# Nanobody substitutions against a DUF1801 domain-containing protein

The starting design was a 114-residue nanobody set against a DUF1801 domain-containing protein from a Phycisphaerales bacterium. All structures were modelled, and every effect on binding reflects a computational judgment of the interface, with nothing measured.

Target sequence: MAKMVATKSADPDAFMRDLDHPHKELAQAVRRAIRAADKSLVEGVKWNAPSFQHHGDDRITLNLSAKDCVRVIFHCGAKPPKTKPKAPIVDQESAVLEWPSNDRAIMTFPSAEVFMAHKKELAEMVKKWIEATA

Starting nanobody: QVQLQESGGGLVQAGGSLRLSCAASGSTSNIKLMGWYRQAPGKQREFVAISTSSGDIYAGSVKGRFTISRDNAKNTVYLQMNSLEPEDTAVYYCNVVRIVNLYWGQGTQVTVSA

Computed backbone of the complex, before any changes:
Amino acid sequence: MAKMVATKSADPDAFMRDLDHPHKELAQAVRRAIRAADKSLVEGVKWNAPSFQHHGDDRITLNLSAKDCVRVIFHCGAKPPKTKPKAPIVDQESAVLEWPSNDRAIMTFPSAEVFMAHKKELAEMVKKWIEATA
Amino acid sequence: QVQLQESGGGLVQAGGSLRLSCAASGSTSNIKLMGWYRQAPGKQREFVAISTSSGDIYAGSVKGRFTISRDNAKNTVYLQMNSLEPEDTAVYYCNVVRIVNLYWGQGTQVTVSA
């Protein structure tokens, strides 16, 4: 926060360039994987991290608040629909995937090795999430 | 909250073996990832191995020499370290990911003498 106030830019490349994080290179690799998985996404900066929008709504946002991992948050935006799904909105299993709620999923990458082993699962989740929340 | 207790570190000659243990206690249901990292003096903490439901993942520097294993009934992860080299000298840390939170042990020292 105070230590990391380098820019309020909407430019995610500038944000990442100025970022002081032990897993900065891992976060950059995660960004590339998300962009590659769905070319329609528009990347910006929200909640002090890169965030990917589909049709103007944030859907996939990195969480860089912890120094010891990179997280990818799959969500329904700042003001999600009032009606909650009865089951997880995407049918996906992964050792790195957890579901705090039926419409919010999190992938946690504590190392580059774990990310590389699950990179295909991240790409699949991106595609499924954008389709399910479109 | 998850509490982690490491054990099994010590001093060993090059070529020797050690077995590290890490027992998790507290709120331990649904732990998906349990693993080991290490930190040598003056270096960043680095990945060693992690046990997942879909398989075990190792750092390239320890493949073939180290074996991770897990006893889910005891919520305990083990690291069998064979053919130890002086470069393996480090504090070894247990790591658990549970409900998106990372938990770390206090570390156990492994010293490999020539």
């Amino acid at each position: 926060m105070a230590k990391m106030v380098a820019t309020k830019s909407a430019d995610p490349d500038a944000f990442m360039r100025d970022l002081d994080h032990p897993h900065k290179e891992l976060a950059q690799a995660v960004r590339r994987a998300i962009r590659a998985a769905d070319k329609s996404l528009v990347e910006g900066v929200k909640w002090n991290a890169p965030s990917f929008q589909h049709h103007g709504d944030d859907r996939i946002t990195l969480n860089l608040s912890a120094k010891d991992c990179v997280r990818v948050i799959f969500h329904c935006g700042a003001k999600p629909p009032k009606t909650k799904p009865k089951a997880p909105i995407v049918d996906q299993e992964s050792a790195v995937l957890e579901w705090p709620s039926n419409d919010r999923a999190i992938m946690t990458f504590p190392s580059a090795e774990v990310f590389m082993a699950h990179k295909k699962e991240l790409a699949e989740m991106v595609k499924k999430w954008i389709e399910a929340t479109a | 909250q998850v509490q982690l207790q490491e054990s099994g570190g010590g001093l060993v000659q090059a070529g020797g073996s050690l077995r590290l243990s890490c027992a998790a206690s507290g709120s331990t249901s649904n732990i998906k990832l349990m693993g080991w990292y290490r930190q040598a003096p003056g270096k960043q903490r680095e990945f060693v191995a992690i046990s997942t439901s879909s398989g075990d993942i190792y750092a390239g520097s320890v493949k073939g020499r180290f074996t991770i294993s897990r006893d889910n009934a005891k919520n305990t992860v083990y690291l069998q370290m064979n053919s130890l080299e002086p470069e393996d000298t480090a504090v070894y840390y247990c790591n658990v990911v549970r409900i998106v939170n990372l938990y770390w042990g206090q570390g156990t020292q492994v010293t490999v003498s020539a």

Numbering runs sequentially along each chain, without an antibody scheme.

In CDR1, K32 and L33 lay against target A95, and K32 hydrogen-bonded to the backbone of target L97. CDR2's I57 covered the target helix at E113, V114 and A117. In CDR3, the backbones of I99 and V100 bonded to target E98, V100 also engaged target R71 and I106, and L102 rested on target D68 and C69.

The framework took part too: Y37 bonded to the backbone of target P110, F47 lay on target S111 and E113, and W104 bonded to target D68. Each design below was compared with the incumbent, the best so far, which at first was this starting nanobody.

## Design 1: L33G

L33G in CDR1 was predicted to weaken binding. The leucine had packed against target A95, whereas the glycine variant could not be placed reliably on the target. Removing the side chain probably cost both nonpolar packing and local rigidity.

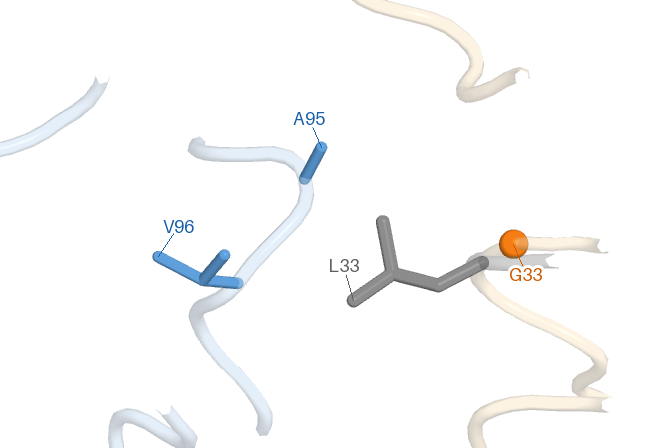
L33G beside target A95 and V96, with the old side chain gray, the new one orange and target residues blue. In every panel, a dashed line is a polar contact in that particular model; the discussion ignores those that don't recur across predictions.

## Design 2: T52F

Putting T52F into CDR2 gave a predicted loss. Threonine had only grazed target A95, and with phenylalanine the binding orientation became uncertain. A rigid aromatic ring may have been too bulky for the space.

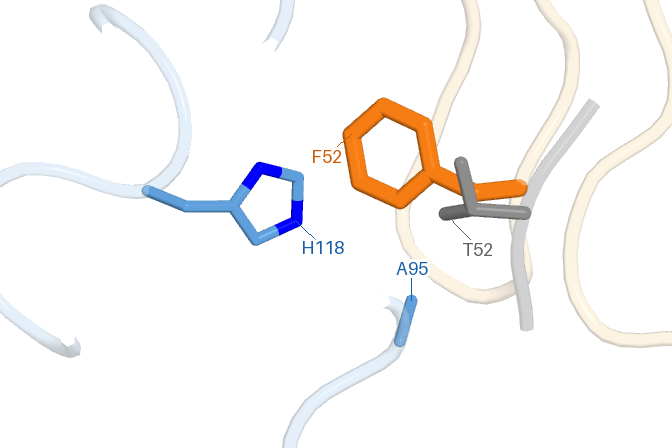
T52F with target A95 and H118.

## Design 3: R98N

With R98N in CDR3, the nanobody was predicted to bind more weakly. The arginine had made just slight contact with target E98, yet the asparagine variant had no dependable placement. Arginine's reach or its charge near that glutamate may have helped, though so light a contact explains little.

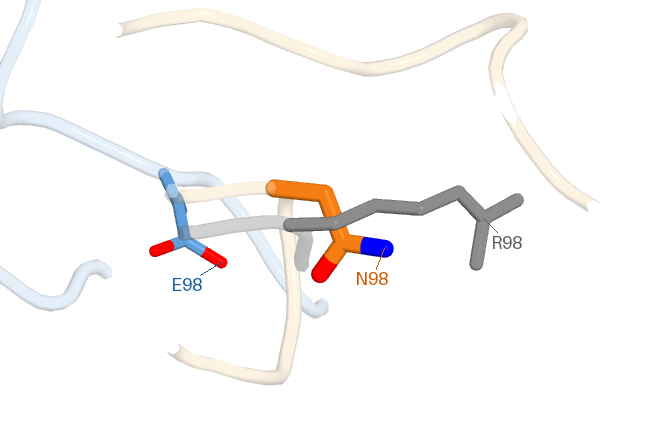
R98N near target E98.

## Design 4: L33D

L33D brought a predicted loss. Leucine's contact with target A95 gave way to an uncertain complex. Since glycine had also fared worse, the position seemed to prefer a sizeable nonpolar side chain, whether for touching the target or for supporting CDR1.

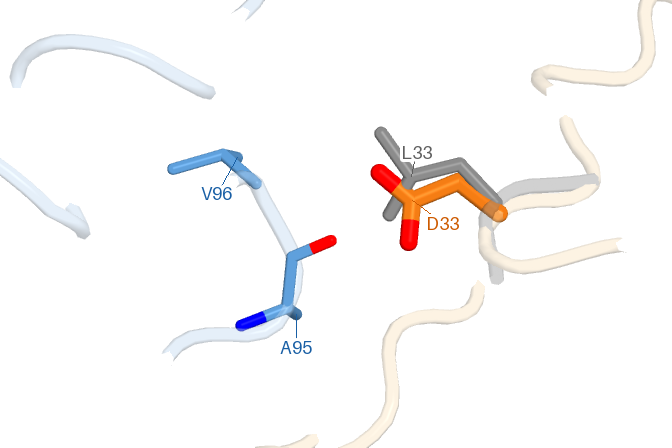
L33D laid onto the earlier design's pose, with target A95 and V96.

## Design 5: V97I

The CDR3 substitution V97I was predicted to weaken binding. Valine had brushed target E98 and T108, while isoleucine left the docking unresolved. The extra carbon might have crowded the base of the loop, but the contacts did not establish that.

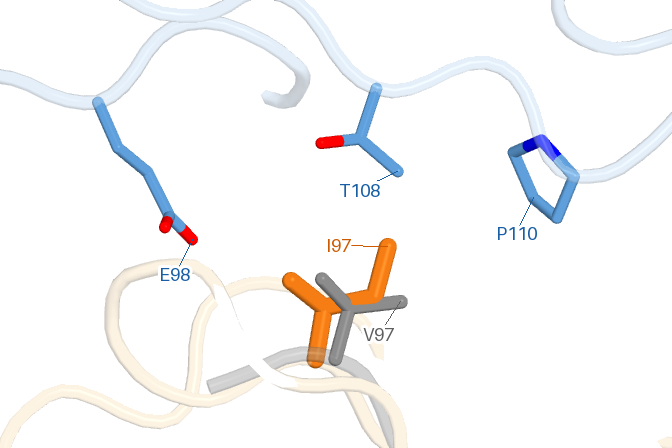
V97I with target E98, T108 and P110.

## Design 6: N30Y

A predicted loss followed N30Y in CDR1. Asparagine had sat at the fringe of the interface, scarcely reaching target E98, and the tyrosine variant yielded no trustworthy arrangement. The contacts offered no clear cause.

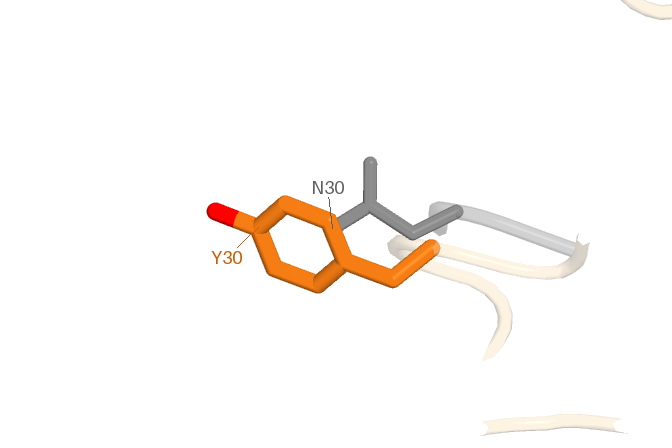
N30Y, with no target residue close enough to be drawn.

## Design 7: L102D

The L102D design was predicted to bind more weakly. This CDR3 leucine had covered target D68 and C69, and with aspartate the complex could not be modelled with confidence. The swap plausibly traded useful packing for repulsion from the negatively charged target D68.

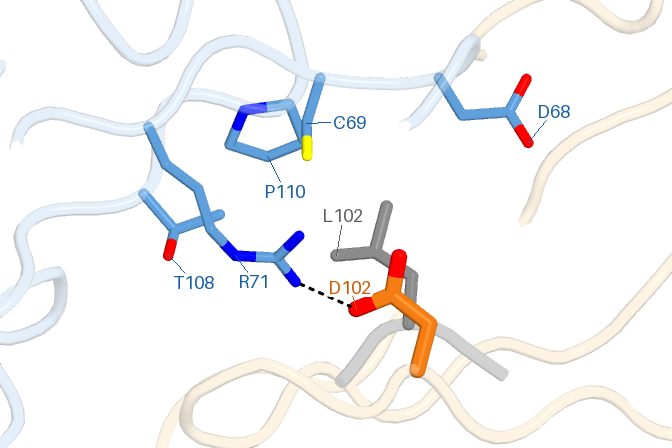
L102D among target D68, C69, R71, T108 and P110.

## Design 8: K32I

K32I in CDR1 registered as a predicted loss. Lysine had packed on target A95 and donated a hydrogen bond to the backbone of target L97. The isoleucine variant's position on the target was unclear, perhaps because a purely hydrocarbon side chain cannot supply that bond.

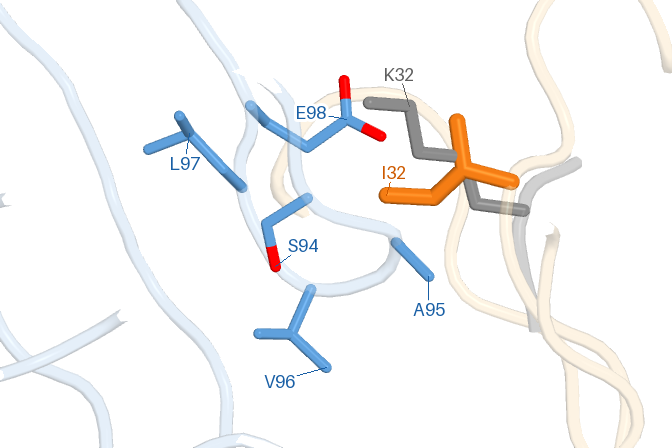
K32I alongside target S94, A95, V96, L97 and E98.

## Design 9: D56N

D56N in CDR2 left predicted binding essentially unchanged. Neither aspartate nor asparagine kept a steady contact with the target, which suggested that the charge here mattered little. The starting design remained the incumbent.

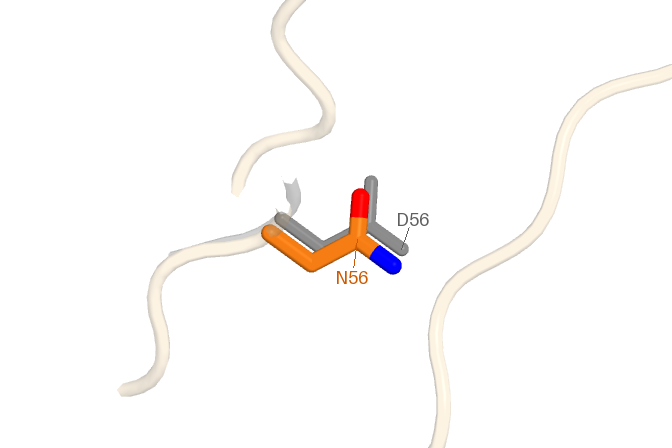
D56N, with no target residue near enough to be shown.

## Design 10: G55Q

G55Q, also in CDR2, produced a predicted gain. Glycine had made no lasting contact, while glutamine just reached A117 and H118 on the target helix.

The interface also shifted elsewhere. Binder V97 now packed on target P110, R98 made a backbone hydrogen bond to target R71, and I99 packed on target E98. Meanwhile, L33 lost its packing on target A95, and V100 lost its backbone bonds to target R71 and E98. The benefit may have come from this reseating as much as from glutamine's light touch. This design became the incumbent.

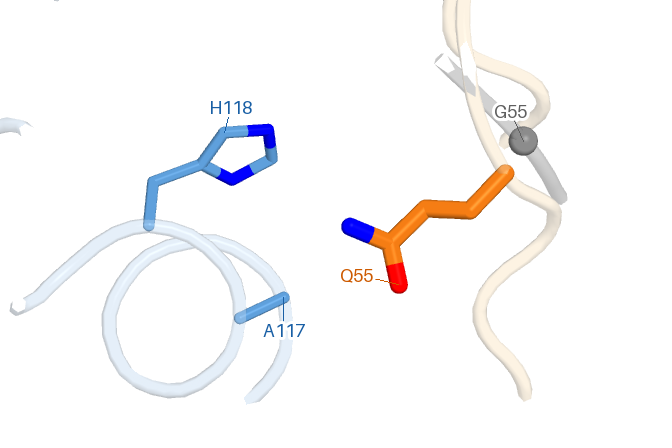
G55Q next to target A117 and H118.

## Design 11: T52E

On the G55Q background, T52E was predicted to strengthen binding greatly. Threonine by now packed on target A95; glutamate kept that contact and added a hydrogen bond to target H118.

Glutamate's flexible stem can lie against an alanine while its carboxylate accepts a bond from histidine. That combination, which the earlier phenylalanine could not offer, likely explained the improvement. The new incumbent carried G55Q and T52E.

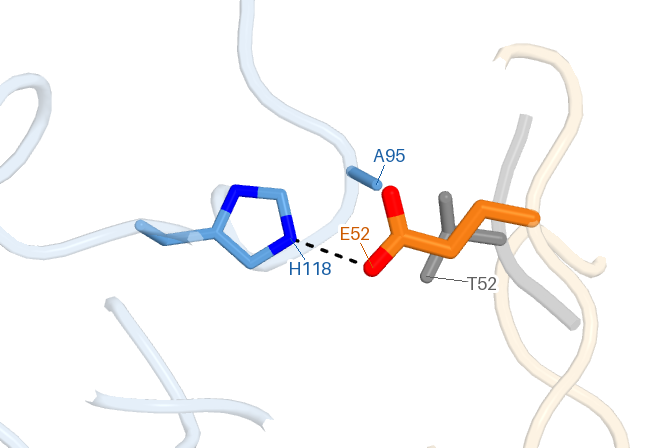
T52E with target A95 and H118.

## Design 12: R98W

R98W caused a large predicted loss. The incumbent's arginine had a backbone hydrogen bond to target R71, but tryptophan merely skimmed target E98.

Binder V97 came off target P110, and I99 lost both a backbone bond to target R71 and its packing on target E98. Binder V100 gained backbone bonds to target R71 and E98 and packing on target I106, without making up the difference. The bulky ring presumably changed how CDR3 sat.

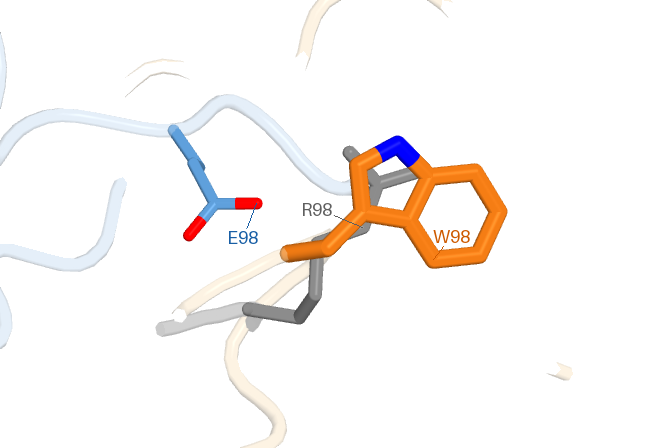
R98W close to target E98.

## Design 13: R98K

R98K was also predicted to weaken binding, though less severely. The backbone bond to target R71 disappeared, leaving only faint contact with target R71 and E98. Lysine preserved the positive charge, so charge alone seemed insufficient. Taken with asparagine and tryptophan, this suggested that arginine's particular shape or bonding pattern helped organize the loop.

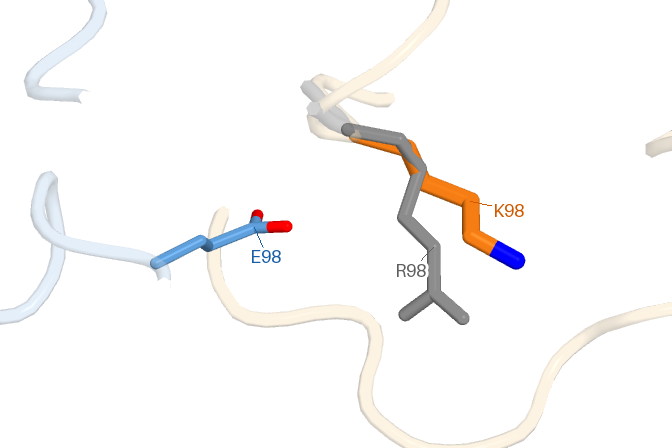
R98K and target E98.

## Design 14: E52K

Reversing the charge with E52K led to a large predicted loss. Glutamate had packed on target A95 and bonded to target H118, whereas lysine gave no convincing bound model. Lysine cannot accept a hydrogen bond and would be repelled by a protonated histidine, consistent with this site preferring an acceptor.

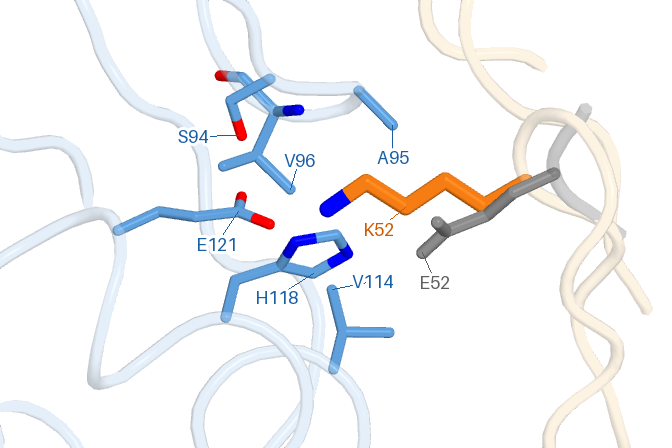
E52K laid onto the earlier design's pose, with target S94, A95, V96, V114, H118 and E121.

## Design 15: I99G

With I99G in CDR3, the nanobody was predicted to bind more tightly. Isoleucine had made backbone bonds to target R71 and E98 and packed on target E98 and P100. Glycine hardly touched target E98.

However, binder K32 gained a salt bridge to target E98, and V100 gained a backbone bond to target R71 and packing on target E98. Binder V97 lost its packing on target T108 and P110, and R98 lost its backbone bond to target R71. Glycine's small size and flexibility may have let the loop settle differently and opened the glutamate to K32. The substitution was kept.

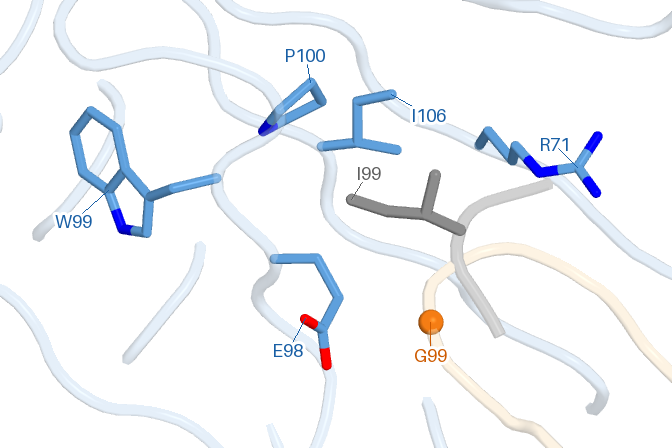
I99G with target R71, E98, W99, P100 and I106.

## The final design

The best design combined G55Q, T52E and I99G. It had a confidently modelled interface and was predicted to bind much more tightly than the start.

Final nanobody: QVQLQESGGGLVQAGGSLRLSCAASGSTSNIKLMGWYRQAPGKQREFVAISESSQDIYAGSVKGRFTISRDNAKNTVYLQMNSLEPEDTAVYYCNVVRGVNLYWGQGTQVTVSA

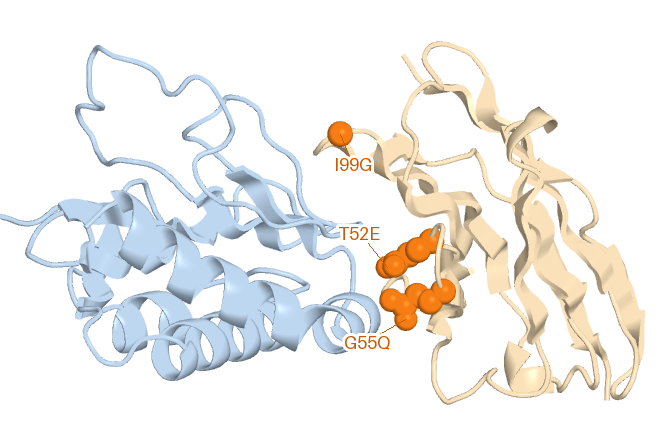
The whole final complex, with the target pale blue, the binder pale orange and side chains that differ from the start as orange spheres.

## What this target wants

The predictions favored an acidic hydrogen-bond acceptor at binder position 52, spanning target A95 and H118, and a lysine at 32, reaching the target's L97 backbone and E98. They also preferred glutamine over glycine at binder 55 and glycine over isoleucine at 99.

Nonpolar packing came from binder F47 and I57 around the target helix, V100 on target E98 and I106, and L102 on target D68 and C69. Binder Y37 and W104 supplied aromatic hydrogen-bond donors. Of these six positions, only 102 was varied.

On the binder, the predictions argued against phenylalanine or lysine at 52, isoleucine at 32, aspartate at 33 or 102, glycine at 33, and enlarging N30 or V97. They favored keeping R98 over every replacement tried, a reminder that a residue with little direct contact can still matter.